# Side-chain substitutions in a minibinder for a Clonostachys PARP domain protein

The target was a PARP catalytic domain-containing protein from Clonostachys: MGIKLRKLDRSDVRFQEHEQEFNRRWQHRGKYARVQEVFLARDISVSMSVRGIRFNRYRNGAPWMLLYHGTQRACYAGESGDSIHNCSNAECKFCSILKESFKISEAGSRNRHGMFGKGIYTTPIASKADNYAKNHHIRSQFHAIILCRVVCDKPQLMHQADHSLVAPSSDQYNCVTAVTKANGGSVEYPEIVVYRDDAIVPVGVILYTREGWAPRRQAPARGG

The starting binder had 64 residues: MITKEELKKYILEQAKKKGFINAKKRKPTSKEKLFLDYIDEAAEDLLEVFPNDPEAAKKYIEKF

Predicted complex (target, then binder):
């Protein structure tokens, strides 16, 4: 069963808090984003779902961080109504994650973009997540990123890429993160990578626009 | 083995104890209605995760 996400009223303090955090974490110079909608799951709804139960069993009381995840969206989910209605298009990674949560088996399976191998990539930086929030073969003025709870309190710090990783180097770590260039590492922005399905759960969506951006003419549906 | 209906009852009892639902209110709030709508699905999901372990399911409900 998918995580049930409901649209927040703009006057809701939680909308305002997420909008402010998104804006504070937007680091593209000369590009502006405007939050249009915020969708959240209720804490009890997450905690009582299969994916939330598995997440809570794995974390076993350890703290989590609320992080962003950008991925491709091949539908118009989130653009109408009071809730998100997931599509059935296999190329829509956005809806797949909202229906079934994150899966390591799906991580990096079609390309080799990940600097730290086959894991689930998240970031505290909204503009970094925006780089991955691709509108795939749809004509929409909106972009969407996923809000996730992530168990990442025992990071292995990496100074250089390792594209072969499938796990941290030992069980003492529960995620991998890069040392940023500002701290002597090799990446511009922080990434936090987990290698277990139950280390992460989606809990929200931010739908936004980008100033000066417009969709291209709608492409034909992709062939099989 | 615990039935879905027995587990739903236990979820509701814990929700009342923890104040998620006002046991004395005749008409639930919008938030309470959403929670009540989820109880059926929650019981199914708990049985999926704990199919043969009713005590683990109950302990999970008590912890959150």
């Amino acid at each position: 069963m998918g995580i049930k996400l409901r649209k927040l009223d703009r006057s809701d303090v939680r909308f305002q808090e997420h909008e402010q955090e998104f804006n504070r974490r937007w680091q593209h110079r000369g590009k502006y984003a405007r939050v249009q909608e915020v969708f959240l799951a209720r804490d009890i709804s997450v905690s009582m779902s299969v994916r939330g139960i598995r997440f809570n069993r794995y974390r076993n009381g350890a703290p989590w961080m609320l992080l962003y995840h950008g991925t491709q969206r091949a539908c118009y989910a989130g653009e109408s109504g009071d809730s998100i209605h997931n599509c059935s298009n296999a190329e829509c990674k956005f809806c797949s994650i909202l229906k079934e949560s994150f899966k390591i088996s799906e991580a990096g399976s079609r390309n080799r973009h990940g600097m730290f191998g086959k894991g689930i990539y998240t970031t505290p930086i909204a503009s970094k997540a925006d780089n991955y929030a691709k509108n795939h073969h749809i004509r929409s003025q909106f972009h969407a990123i996923i809000l996730c709870r992530v168990v990442c309190d025992k990071p292995q710090l990496m100074h250089q890429a390792d594209h072969s990783l499938v796990a941290p180097s030992s069980d003492q770590y529960n995620c991998v993160t890069a040392v940023t260039k500002a701290n002597g590492g090799s990446v511009e922005y922080p990434e936090i990578v987990v290698y277990r399905d139950d280390a992460i759960v989606p809990v929200g969506v931010i739908l936004y626009t980008r100033e000066g951006w417009a969709p291209r003419r709608q492409a034909p549906a992709r062939g099989g | 083995m615990i039935t879905k209906e027995e587990l739903k009852k236990y979820i509701l009892e814990q929700a009342k104890k923890k104040g998620f639902i006002n046991a004395k209110k005749r008409k639930p709030t919008s938030k309470e209605k959403l929670f009540l709508d989820y109880i059926d699905e929650a019981a199914e999901d708990l049985l999926e995760v704990f199919p043969n372990d009713p005590e683990a399911a109950k302990k999970y409900i008590e912890k959150f």

The site comprised target residues M1 to K4, R42, and a largely helical stretch from I44 to R57. The binder approached it mainly through helix 2, with Y60 and F64 contributing from its C-terminal end.

All structures and changes in binding described here were computed, not measured. Each variant was built from, and compared with, the best design so far, called the reference.

## 1. F50Y

Binder F50, in a loop, lay against target I53 and R57. The variant carrying F50Y showed a predicted gain in affinity and became the reference. Tyrosine touched only R57, while neighboring binder V49 gained contact with target R54 and a backbone hydrogen bond to R57. A more polar ring may suit this arginine-lined edge.

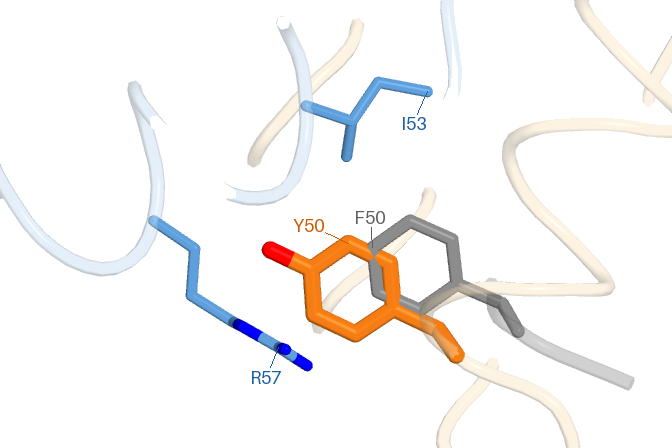
F50Y beside target I53 and R57, with the old side chain gray, the new one orange and target residues blue. Only one of the repeated predictions is pictured each time, with dashes for its possible hydrogen bonds; the text counts only contacts that most of the models share.

## 2. V49I

Binder V49, in helix 2, touched target V50, I53 and R54, and its backbone hydrogen-bonded to R57. The predicted outcome of V49I was a large loss of affinity. No reliable bound arrangement emerged, suggesting little room for even one extra carbon.

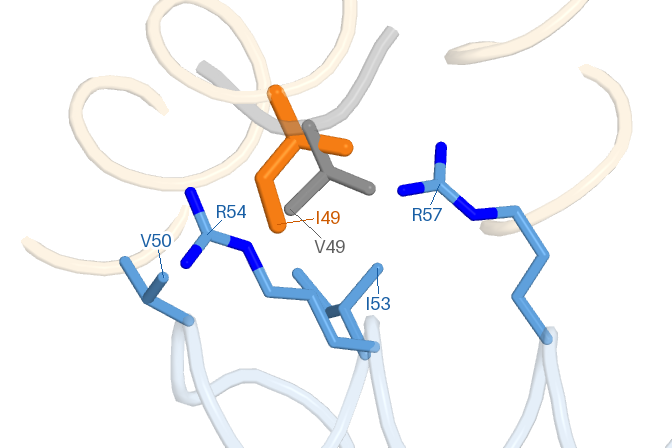
V49I with target V50, I53, R54 and R57.

## 3. Y60K

Binder Y60, in helix 3, rested against target S47, I53 and N56, hydrogen-bonding to the S47 backbone and to N56. The Y60K variant's modelled engagement with the target faded sharply. The binder could not be placed with confidence. Flexible, charged lysine presumably could not replace a rigid ring and its hydroxyl.

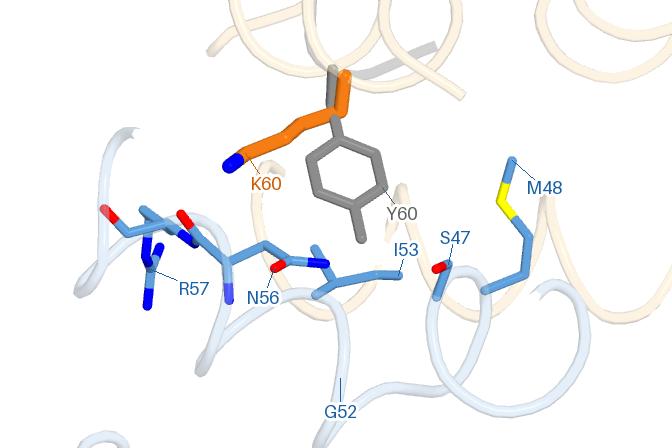
Y60K laid onto the earlier pose, near target S47, I53 and N56.

## 4. Y60N

Y60N put a small amide in place of the same tyrosine. Its computed effect was strongly unfavorable for binding, and the binder's position became uncertain. Asparagine can form hydrogen bonds, but it probably lacked the reach and surface to span target S47, I53 and N56.

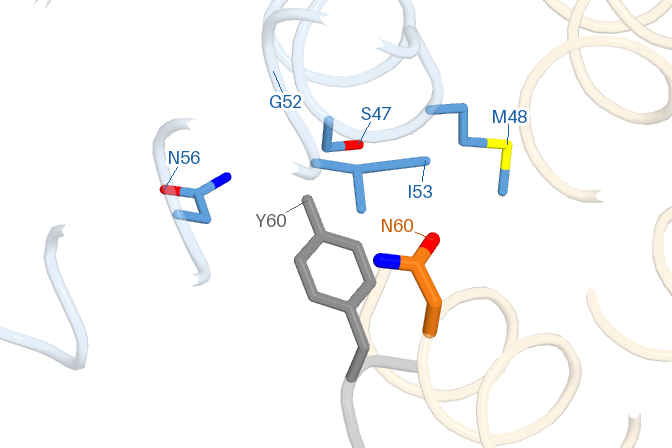
Y60N with target S47, I53 and N56.

## 5. L46F

Binder L46, in helix 2, contacted target I53. Under L46F, predicted affinity moved downward. Phenylalanine still met I53, and binder F35 gained contact with target M48, so the contacts did not explain the decline.

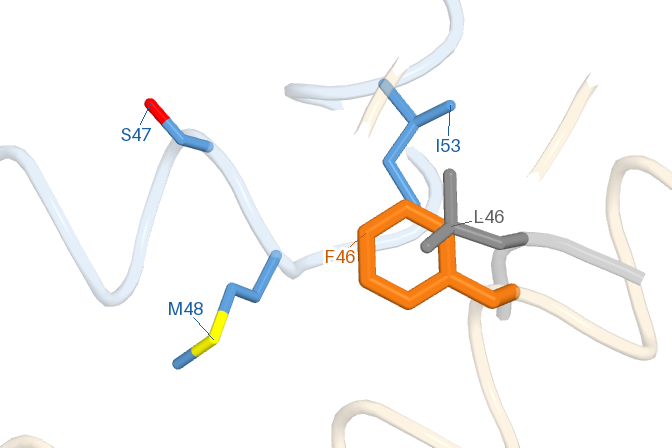
L46F with target S47, M48 and I53.

## 6. E48G and Y60M

Binder E48, in helix 2, touched target V50 and formed a salt bridge with R54, while Y60 hydrogen-bonded to S47 and N56. With E48G and Y60M, predicted binding weakened greatly, and no dependable complex was found. Glycine removes the charge and tends to loosen helices, and methionine lacks a hydroxyl, so either could have been responsible.

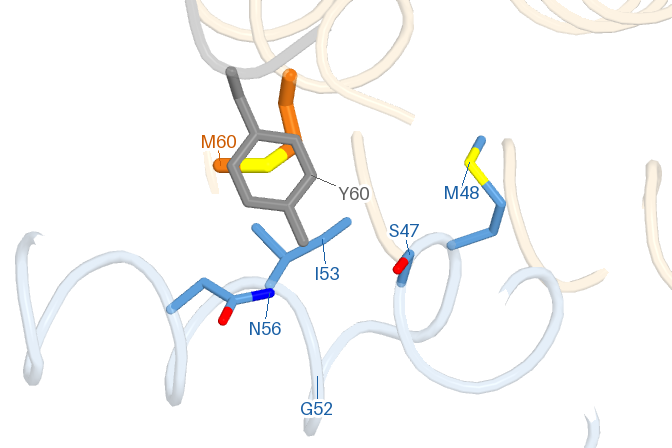
Y60M with target S47, I53 and N56.

## 7. F35L and Y60F

Binder F35, in helix 2, leaned on target I44, and Y60 lay across S47, I53 and N56. Compared with the reference, the binder carrying F35L and Y60F showed a large predicted loss of affinity. Its placement was unresolved. Phenylalanine lacks only tyrosine's hydroxyl, which hinted that those hydrogen bonds mattered, but the paired substitution prevented a firm conclusion.

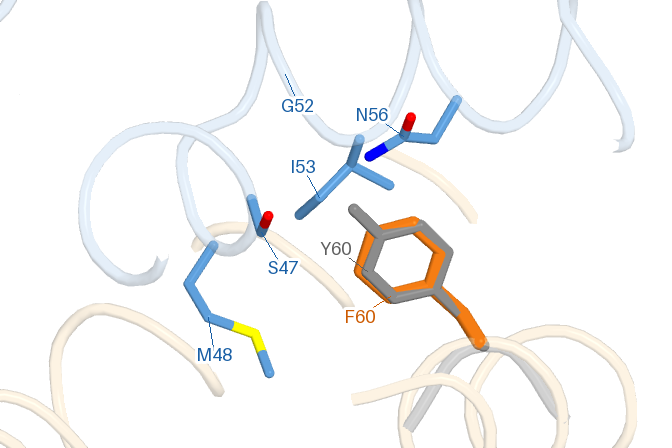
Y60F laid onto the earlier pose, near target S47, I53 and N56.

## 8. Y60R

Y60R offered target S47 and N56 a long hydrogen-bond donor in place of the binder's tyrosine. The predicted outcome was a steep loss of affinity, again without a convincing complex. Length and donor groups apparently could not stand in for tyrosine's shape and neutral hydroxyl.

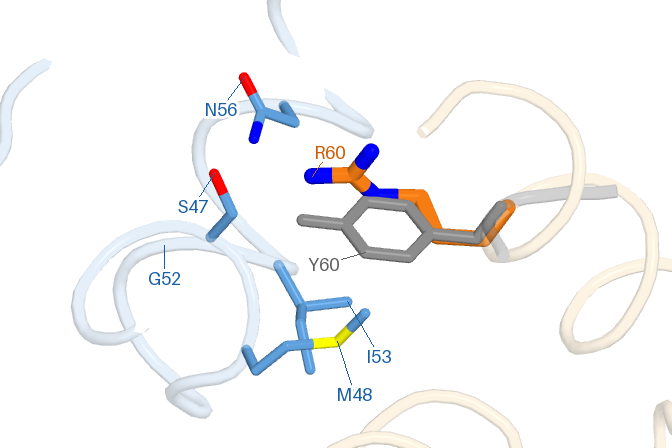
Y60R laid onto the earlier pose, near target S47, I53 and N56.

## 9. D45V

Binder D45, in helix 2, sat against target S49 and V50. The D45V variant's modelled engagement intensified greatly, and it became the reference. Valine nestled against target V50, I53 and R54, probably suiting this largely nonpolar patch better than a carboxylate, which is costly to bury.

The surrounding contacts shifted too. Binder Y38 gained a hydrogen bond to the target G2 backbone, F35 reached M48, and K31 came close to the like charge of R42. Binder E48 and V49 left target V50, and V49 also left I53.

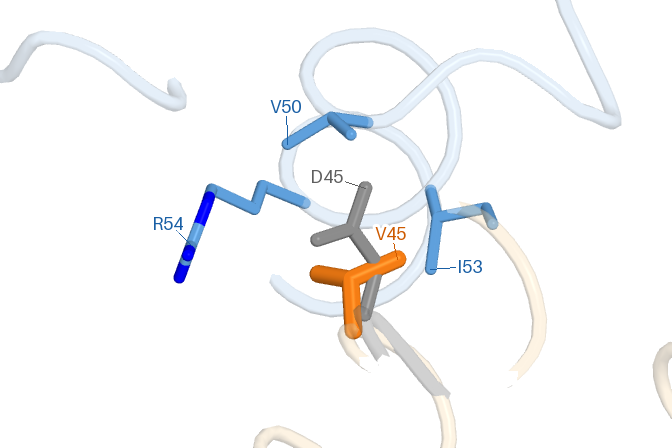
D45V with target V50, I53 and R54, the old binder laid onto the new pose.

## 10. F64R

The binder's terminal F64 covered target I44, S47 and M48. F64R was computed to be highly unfavorable for binding. Arginine still reached I44 and M48 but lost S47, and binder I11 gained contact with M48. A charged group was probably a poor cover for this hydrophobic surface.

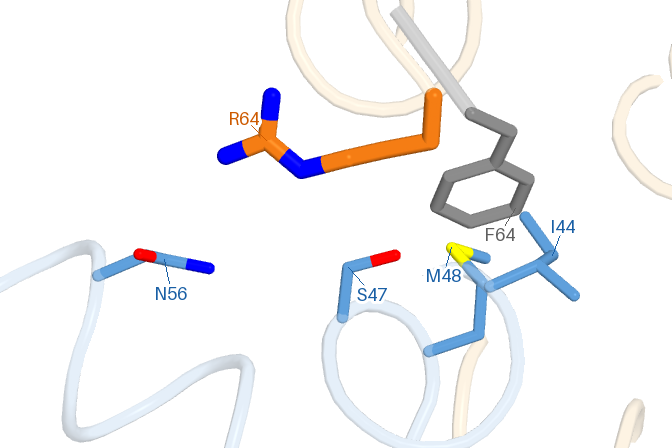
F64R with target I44, S47, M48 and N56.

## 11. K31D and A42F

In binder helix 2, K31 touched target R42, close to its positive charge and that of R6, while A42 contacted M48. Under K31D and A42F, predicted affinity fell.

Aspartate formed a salt bridge with R42, binder S30 hydrogen-bonded to the same arginine, and phenylalanine reached M48 and I53. However, binder Y38 lost its hydrogen bond to G2, V45 left R54, and Y60 no longer rested on S47. The larger ring may have displaced the binder, though neither substitution was tested alone.

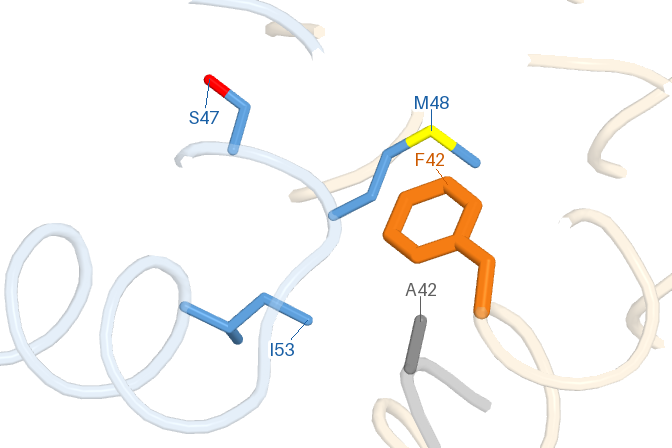
A42F with target S47, M48 and I53.

## 12. E32D

Binder E32, in helix 2, had no persistent contact with the target. With E32D, predicted binding held about steady, and the reference was retained. Aspartate kept the charge and likewise stayed clear of the target.

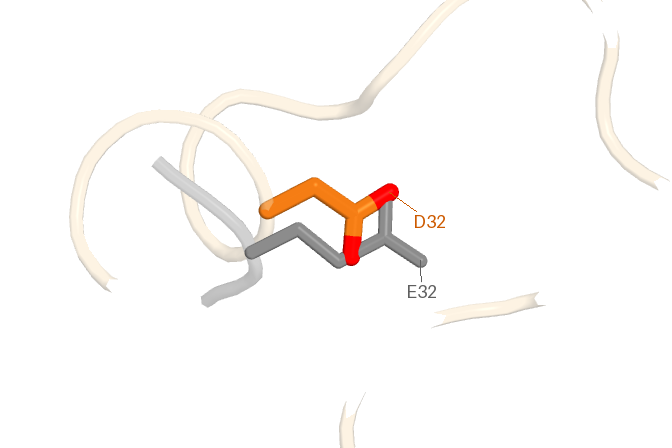
E32D, with no target residue close enough to draw.

## 13. I11F and E41L

Binder I11, in helix 1, grazed target M48, and E41, in helix 2, touched M1 and V50. The binder carrying I11F and E41L showed a severe predicted loss of affinity. No trustworthy complex emerged. Added bulk at position 11 or lost polarity near the target's N-terminus could have contributed.

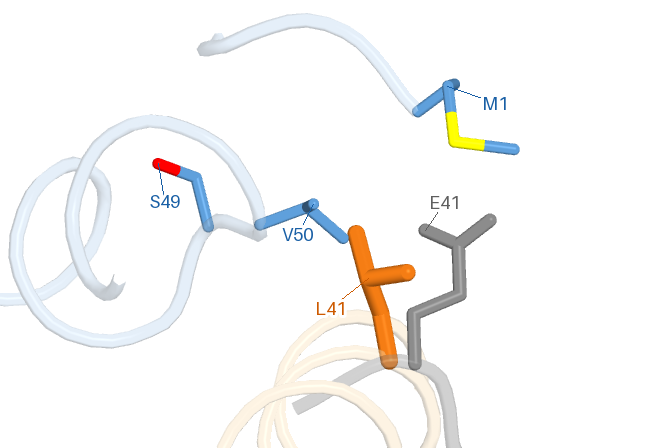
E41L laid onto the earlier pose, near target M1, S49 and V50.

## 14. Y38I and V49W

Binder Y38 contacted target M48 and hydrogen-bonded to the G2 backbone, while V49 touched R57 and bonded to it through its own backbone. The predicted outcome of Y38I with V49W was a large loss of affinity, with no well-defined binding mode. Isoleucine lacks tyrosine's hydroxyl, and tryptophan enlarged a position where isoleucine had already fared badly. Their effects could not be separated.

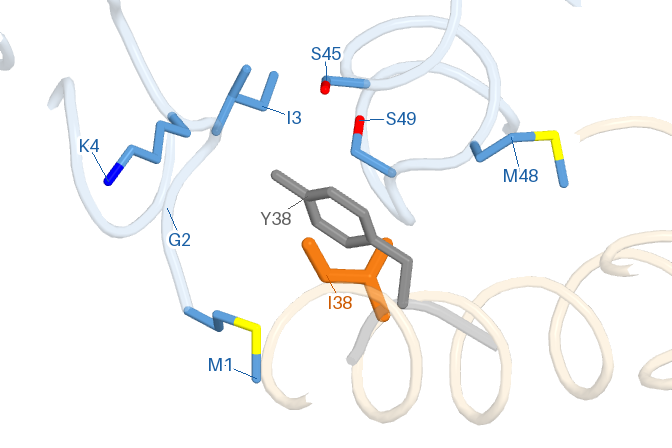
Y38I with target M1 to K4, S45, M48 and S49.

## 15. L34N

Binder L34, in helix 2, lay against target K4. The L34N variant's modelled engagement remained about the same, so the substitution was not kept. Asparagine only brushed K4 and R6, suggesting that this peripheral contact contributed little.

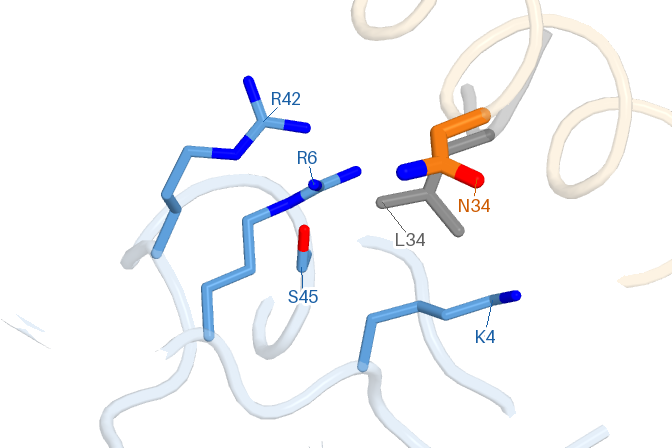
L34N with target K4, R6, R42 and S45.

## 16. F20Y and F35L

Binder F20, in a loop, touched target I44, and F35 touched I44 and M48. Together, F20Y and F35L were computed to be strongly favorable for binding, and both were kept. The new side chains met the same partners, while binder E41 gained a hydrogen bond to the target M1 backbone.

A subtle change in fit may have helped, but neither substitution could be credited alone. The acceptance of leucine here pointed toward Y60F as the liability in variant 7, although the backgrounds differed.

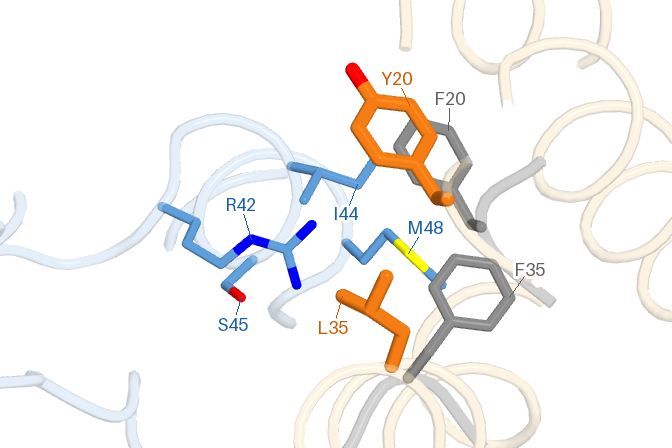
F35L and F20Y with target R42, I44, S45 and M48.

## The final design and the target's preferences

The best design combined F20Y, F35L, D45V and F50Y. It had a confidently modelled interface and was predicted to bind far better than the starting binder.

Its sequence was: MITKEELKKYILEQAKKKGYINAKKRKPTSKEKLLLDYIDEAAEVLLEVYPNDPEAAKKYIEKF

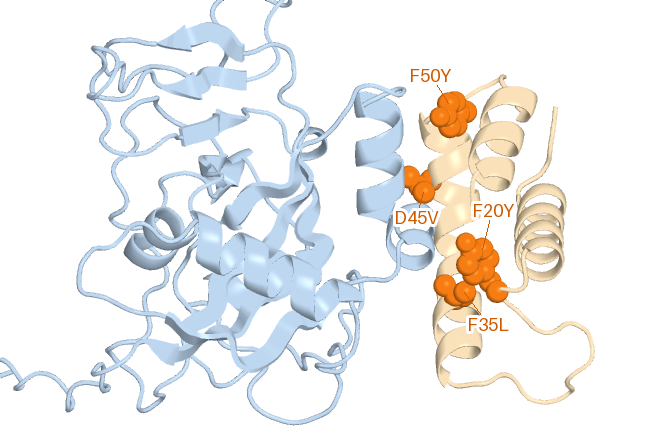
The final complex, with the target pale blue, the binder pale orange and side chains that differ from the start as orange spheres.

The predictions favored uncharged, largely hydrophobic side chains over the target's central surface: valine at binder position 45 against V50 and I53, leucine at 46 against I53, and phenylalanine at 64 over I44 and M48. Y20 and L35, favored as a pair, added coverage there.

Around that center, the predictions favored tyrosine at 50 beside R57 and at 60 against S47 and N56. Every variant lacking Y60 fared far worse. Binder Y38 and E41 hydrogen-bonded to the target's N-terminal backbone, and E48 paired with R54, though none was tested alone. Positions 32 and 34 tolerated the substitutions tried.

The predictions argued against charge at 45 or 64, replacement of Y60, and added bulk at 46, 49 and possibly 42.